The antibody Fv in this study covered a surface of β-strands and adjoining loops on a bacterial 1,4-alpha-glucan branching enzyme, possibly a single domain of it. Exposed hydrophobic side chains lay there among charged ones.

Target sequence: MAEGKTTVDHDAIRKWVESRGGSPSRVKGTGGKSDAGLLRVDFGPAEEGLEKISWTEFFETFERNKLAFLYQDEDDSRFNKLIRRDGK

Starting antibody: VH: QVQLQQSGPRLVRPSQTLSLTCAISGDSISNNHYFWSWIRQSPSRGLEWLGRTLVGSSWINDYAVSVKSRITVNPDTSRNQFTLQLNSVTPEDTALYYCARSPSRNQGDALAYWGQGTLVTVSS VL: QSALTQPASVSGSPGQSITISCTGTSSELGPYSAVSWYQQHPDKAPKVLLYDIVQRPSGVSSRFSGSKSGNTASLTISGLQAEDQADYHCSSDINGISVVFGGGTKLTVL

Folding the sequences together gives this model.
């Protein structure tokens, strides 16, 4: 059975995303003063419902919510999801 | 225009395998920007997501825990379709079955395109 | 079985606003869960109204809006119209892999 990879390593996540032209983002209308909101990765134009955030904001929220990054490590794949670290 | 056309038997006997097909037009089953899913609906259980496939990725299939031991979702790239197989059915598997497409690149998988539905009765 | 709790029915008059709730456990509908909402008219497949809690697909009226607080997501329909009479379903992504639906809410427009 084919499997994705999972990581919590911030540098690995950033490199994987940026090498594919992506940037850290959040869903507009989510988040507040101390939380960046619903995290996403934005790989291109026309994602009108997303707004860019810094990697610092991304990883602060990522760690606060104990998330992990599920991704497909093939050359041009952009498949990714944010999941909880406890795997549940 | 993307369209999902379902086919398959409407009556299945207990202990047999339920098999349904979803034919795709206006898109390709191999389009790795989308998940291809099966969902069912019954009066007692409401909507239930059963599983999905993504062709051409290290992730081939995800299945709901409740049916994981009995379900297989198979893409068929030559016919541009995908199938649901559900083994060892009981009357509790009686439902209206749908196939659907959702984006693979965003979280919160929006099921935006649905087949017409197939009512399957499991009965002796 | 359905994991998300919705009211079985709600009602409203034309022109009013109504809100339908969707509640789950923290594992089903916690602070990081994305929520979708679907409208279903009789004998029709569900139609997506909202995804990612707040986002409307192209062609969906701005009368439909969403929010989430704690373990509860809400769909609000403003300016209620007769054609809004339908069943409404919420869904949540469980751990990025599986999907769970709410039990559904029948909206009656009086």

Heavy- and light-chain residues carry the prefixes H: and L:, target residues carry none, and numbering is sequential along each chain. All structures and effects on binding came from computation, not experiment.

Initially, H:Phe35 and H:Leu54 rested against Phe79, L:Asp52 paired with Arg40, and both H:Asp109 and L:Asp93 formed salt bridges with Lys81. Each trial was compared with the parent sequence, the best design up to that point, and its mutations were kept only if it ranked higher.

## Trial 1: Isoleucine in CDR-L1

Mutating L:Tyr32 to Ile left the ranking about the same. The tyrosine had only grazed Leu38 and Asn65, whereas isoleucine packed against Asn65 and Leu67. H:Gln107 lost its packing with Arg40, perhaps offsetting the gain.

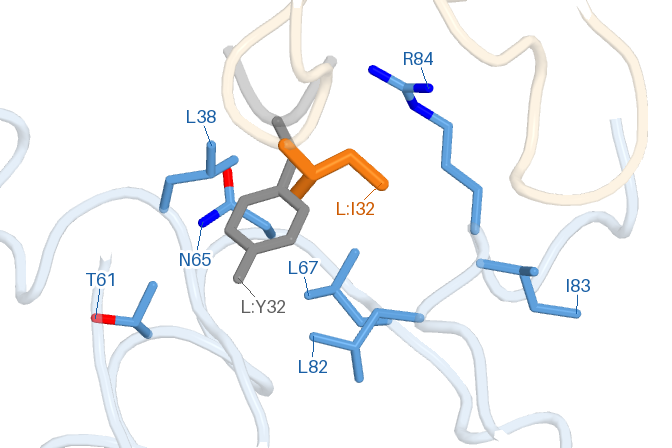
L:Tyr32 to Ile near Leu38, Asn65 and Leu67, with the old side chain gray, the new one orange and target residues blue. Dashes in these pictures mark polar contacts in a single prediction; the description keeps to bonds found in a majority of the models.

## Trial 2: Aspartate in CDR-L3

L:Gly96 to Asp ranked lower. Glycine had brushed Lys81, and aspartate added only glancing contacts nearby. Meanwhile, H:Asp109 lost its bridge to Lys81 and H:Gln107 its packing on Arg40 and Leu82, suggesting that the added side chain disturbed CDR-H3.

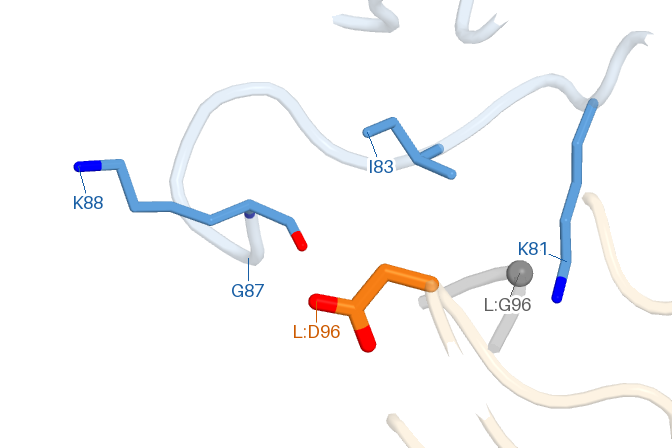
L:Gly96 to Asp, with Lys81, Ile83 and Gly87.

## Trial 3: Neighbours in CDR-L1

L:Pro31 to Glu with L:Tyr32 to Met made no appreciable difference to the ranking. Both original residues had touched the target lightly. Methionine lay against Thr61, Asn65 and Leu67, but glutamate approached Asp35, where repulsion may have cancelled any benefit.

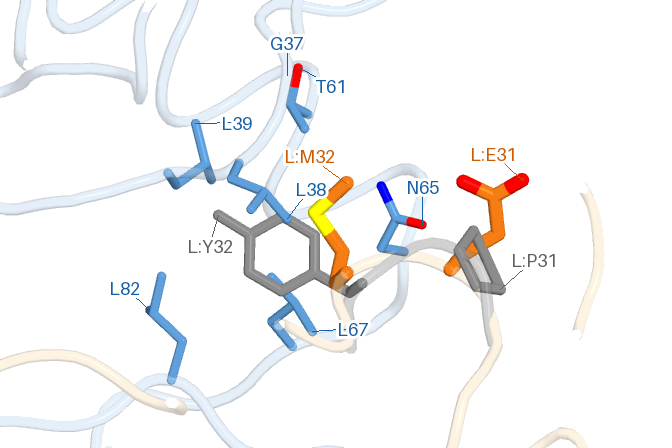
L:Pro31 to Glu and L:Tyr32 to Met, with Thr61, Asn65 and Leu67.

## Trial 4: CDR-H2 and CDR-L1

With H:Arg52 to Trp and L:Ala34 to Val, the antibody was less likely to bind, by the model. Tryptophan removed a positive charge near Lys81 but found no stable contact, while valine fitted against Leu38 more closely than alanine had. Loss of the H:Asp109 bridge to Lys81 may have contributed, though neither mutation could be blamed individually.

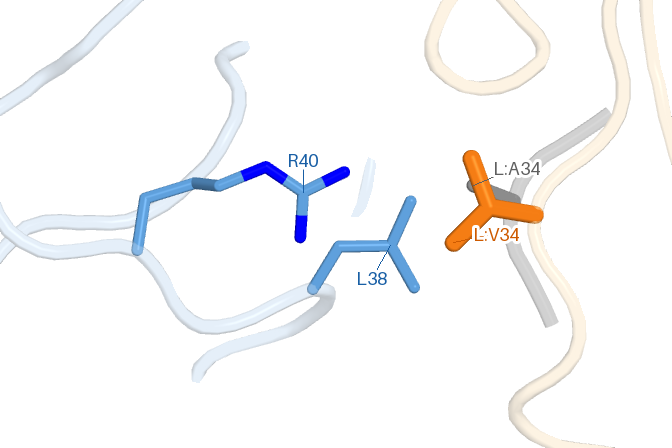
L:Ala34 to Val beside Leu38 and Arg40.

## Trial 5: Two heavy-chain loops

The combination of H:Ser58 to Arg and H:Gln107 to Phe ranked lower. Arginine kept serine's contact with Ala2 and added Glu74 and Gln72. Phenylalanine, however, gave up glutamine's packing on Arg40 and Leu82 without replacing it, which plausibly outweighed those additions.

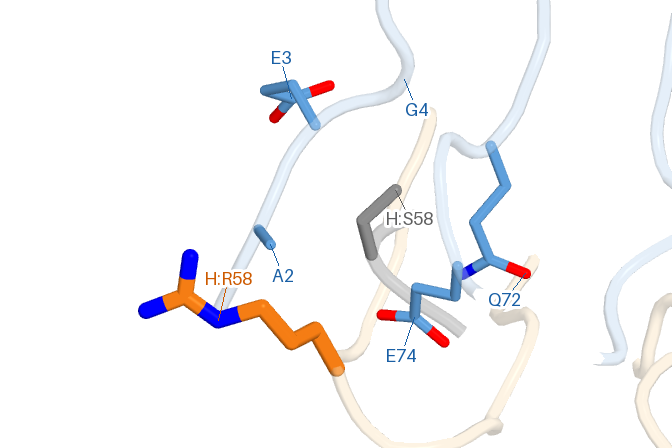
H:Ser58 to Arg, with Ala2, Gln72 and Glu74.

## Trial 6: Smaller polar side chains

L:Tyr32 to Ser with L:Gln55 to Asn ranked about level with the parent sequence. Serine, like tyrosine, hardly met the target. The shorter amide lost glutamine's packing on Val27 and Gly49 and its hydrogen bond to the Gly49 backbone. The contacts did not explain why this cost so little.

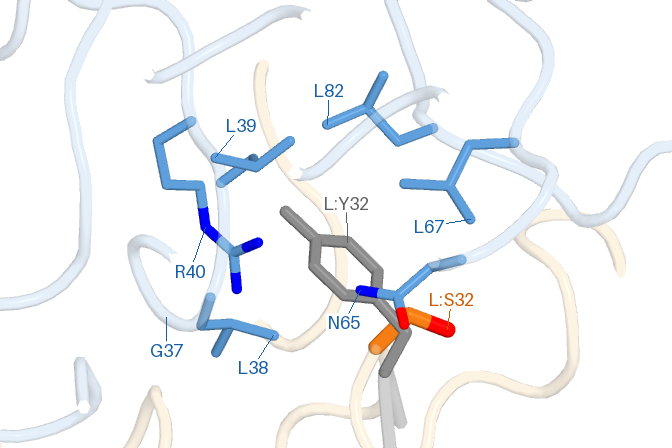
L:Tyr32 to Ser near Leu38 and Leu67.

## Trial 7: Aspartate in CDR-L1

L:Tyr32 to Asp made the antibody more likely to bind, by the model, and entered the parent sequence. In place of tyrosine's marginal contacts, aspartate packed on Leu67 and formed a salt bridge with Arg84, which also gained hydrogen bonds from L:Ser33 and the L:Ser27 backbone.

Since isoleucine, methionine and serine had brought no improvement, the last two in paired mutations, charge pairing seemed the likeliest cause. The gain came despite loss of the H:Asp109 bridge to Lys81, so that loss alone did not dictate a lower rank.

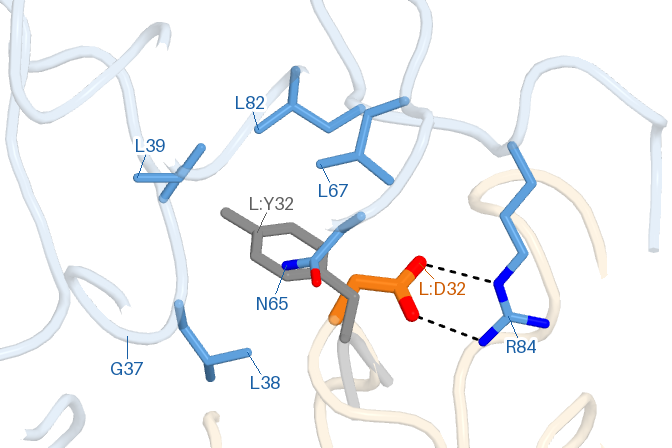
L:Tyr32 to Asp, with Asn65, Leu67 and Arg84.

## Trial 8: Two tryptophans

H:Arg105 to Trp together with L:Asp52 to Trp ranked far lower. In CDR-H3, tryptophan kept the packing on Arg78, removed a like charge and reached Phe43. In CDR-L2, it lay against Val27, Arg40 and Leu50 but could not replace aspartate's salt bridge with Arg40. That lost pair was the more probable cause, although it was not tested alone.

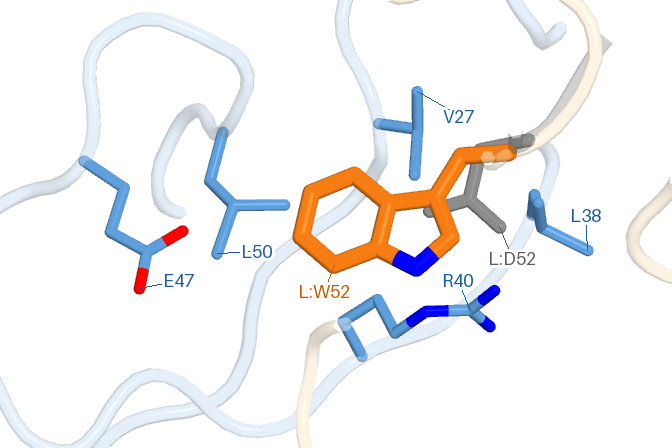
L:Asp52 to Trp among Val27, Arg40 and Leu50.

## Trial 9: Glutamine and leucine

After H:Arg105 to Gln and L:Asn95 to Leu, the model judged binding less likely. Glutamine only skimmed Arg78, on which arginine had packed. In CDR-L3, leucine met Leu82 but surrendered asparagine's packing on Arg84 and Gly87 and its hydrogen bond to the Gly87 backbone, a bond no hydrocarbon side chain can make. Either mutation could have been responsible.

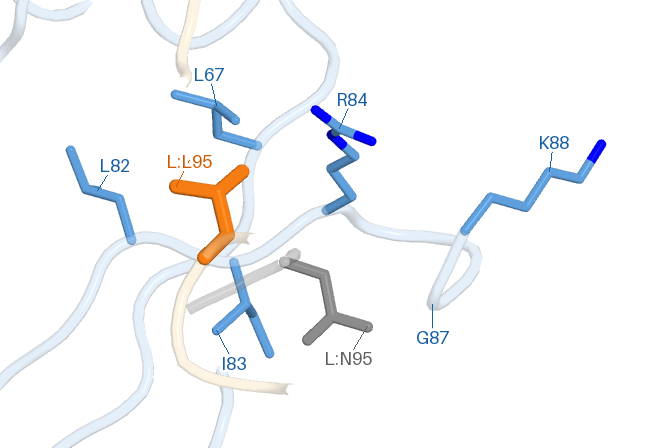
L:Asn95 to Leu, with Leu82, Arg84 and Gly87.

## Trial 10: Histidine in CDR-H2

H:Ser58 to His lowered the ranking. In the parent sequence, serine now hydrogen-bonded to Glu74 and, through its backbone, to Gln72. Histidine retained only the Glu74 bond, perhaps because its ring displaced the main chain.

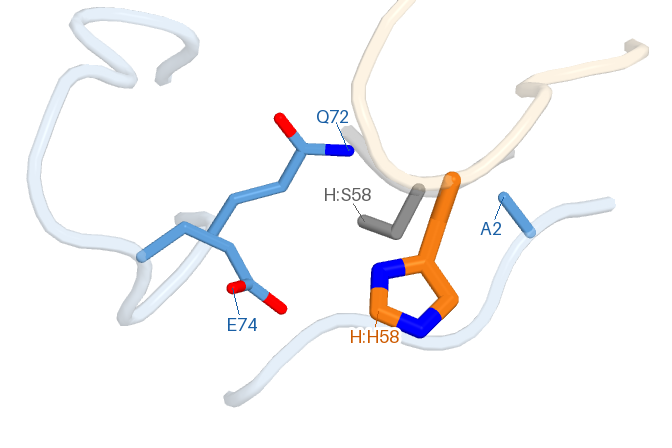
H:Ser58 to His beside Gln72 and Glu74.

## Trial 11: Tyrosine in CDR-L2

The variant carrying L:Gln55 to Tyr ranked far lower. Glutamine had rested on Val27 and Gly49 and bonded to the Lys28 backbone. A rigid ring may have fitted poorly there, but the modelled structure was too uncertain to support an explanation from contacts.

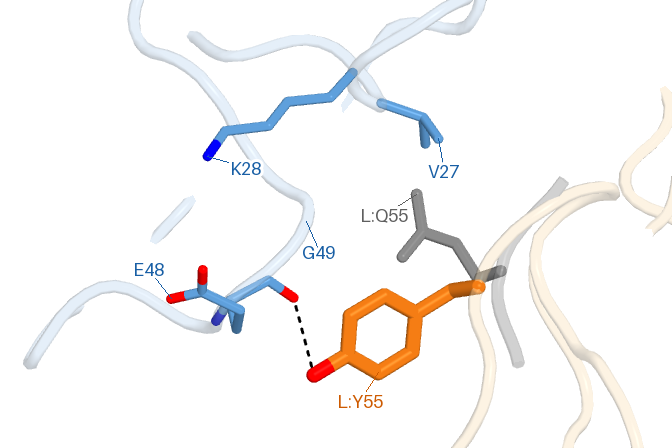
L:Gln55 to Tyr, with Val27, Lys28 and Gly49.

## Trial 12: Valine and threonine

H:Arg105 to Val with L:Ile94 to Thr ranked higher, and both mutations joined the parent sequence. Valine packed against Phe43 and removed a positive charge beside Arg78, a plausible double benefit. L:94 had no stable target contact before or after. Lys81 exchanged its bridge with L:Asp93 for one with H:Asp109, and the L:Ser26 backbone bonded to Arg84. This trial alone could not apportion the credit.

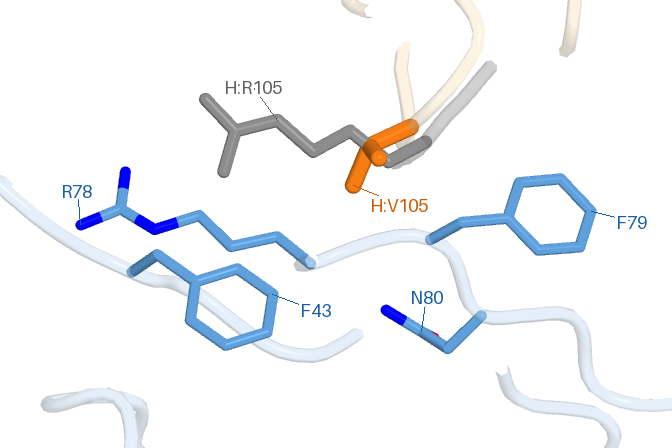
H:Arg105 to Val near Phe43 and Arg78.

## Trial 13: Two light-chain loops

L:Gln55 to Arg and L:Ile97 to Leu gave a design more likely to bind, by the model, and both were carried forward. Arginine kept the Val27 contact and traded those with Lys28 and Gly49 for packing on Leu50, a salt bridge with Glu47 and a hydrogen bond to the Glu48 backbone. These may have outweighed its closeness to Arg40.

Leucine packed on Ile83 as isoleucine had, though its contribution was not isolated. Elsewhere, L:Asp93 regained Lys81, and H:Trp59 formed a main-chain hydrogen bond with Ala2.

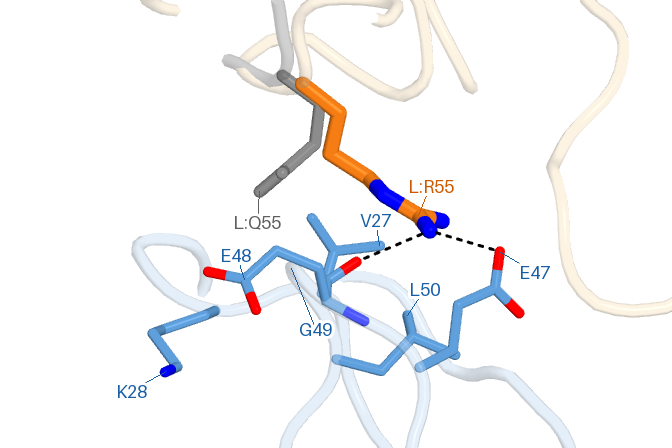
L:Gln55 to Arg, with Val27, Glu47, Glu48 and Leu50.

## Trial 14: Arginine in CDR-H2

Changing H:Ile60 to Arg sent the ranking far lower. Isoleucine had packed against Gly4 and Phe79, and arginine kept only Phe79. H:Trp59 also lost its contacts with Met1 and Ala2, and H:Val105 its contact with Phe43. A long, charged side chain apparently unsettled the fit around the target's N-terminus.

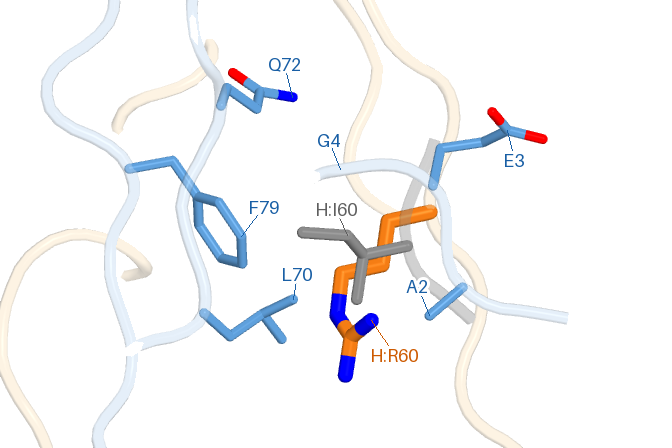
H:Ile60 to Arg near Ala2, Gly4 and Phe79.

## Trial 15: Isoleucine in CDR-L3

Reverting L:Thr94 to Ile left the rank essentially unchanged, so threonine stayed. Its backbone hydrogen bond to Arg84 disappeared, while L:Asn95 rearranged its own bond to that residue and H:Asn106 gained one to the Val41 backbone. This tolerance suggested that H:Val105 had supplied most of the gain in trial 12.

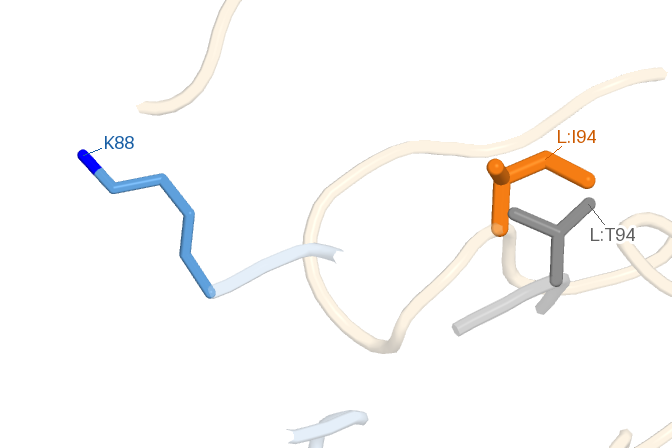
L:Thr94 to Ile, with Lys88.

## The resulting interface

The best design came from trial 13 and ranked far higher than the starting antibody, with a confidently predicted interface. Its new residues were H:Val105, L:Asp32, L:Arg55, L:Thr94 and L:Leu97.

Final antibody: VH: QVQLQQSGPRLVRPSQTLSLTCAISGDSISNNHYFWSWIRQSPSRGLEWLGRTLVGSSWINDYAVSVKSRITVNPDTSRNQFTLQLNSVTPEDTALYYCARSPSVNQGDALAYWGQGTLVTVSS VL: QSALTQPASVSGSPGQSITISCTGTSSELGPDSAVSWYQQHPDKAPKVLLYDIVRRPSGVSSRFSGSKSGNTASLTISGLQAEDQADYHCSSDTNGLSVVFGGGTKLTVL

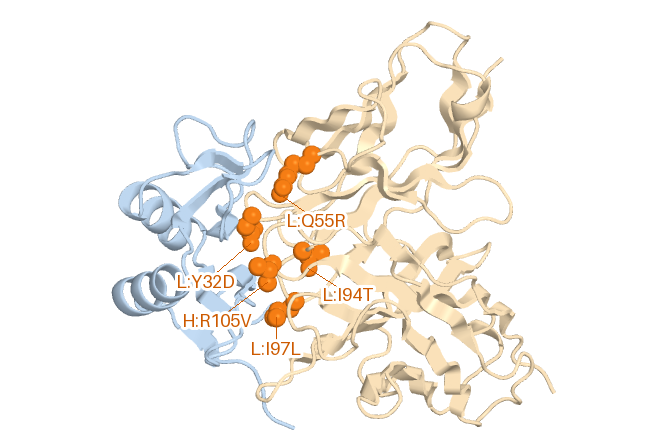
The final complex, with the target pale blue, the binder pale orange and side chains that differ from the start as orange spheres.

The predictions favoured carboxylates facing the target's basic strand residues: L:Asp32 at Arg84, the only gain from a single mutation, and L:Asp52 at Arg40. H:Asp109 and L:Asp93 at Lys81, and H:Phe35 and H:Leu54 on Phe79, also carried the modelled interface but were never varied. Paired mutations pointed to a compact hydrophobic residue at H:105 against Phe43, a long cation at L:55 reaching Glu47, and hydrogen-bonding asparagine at L:95.

The model also preferred small residues at H:58 and L:96 and nonpolar isoleucine at H:60. The changes to avoid most were tyrosine at L:55, arginine at H:60 and, probably, bulk in place of the charge at L:52. On this surface, added packing alone seldom improved predicted binding, and the gains came where packing was accompanied by better-matched charge.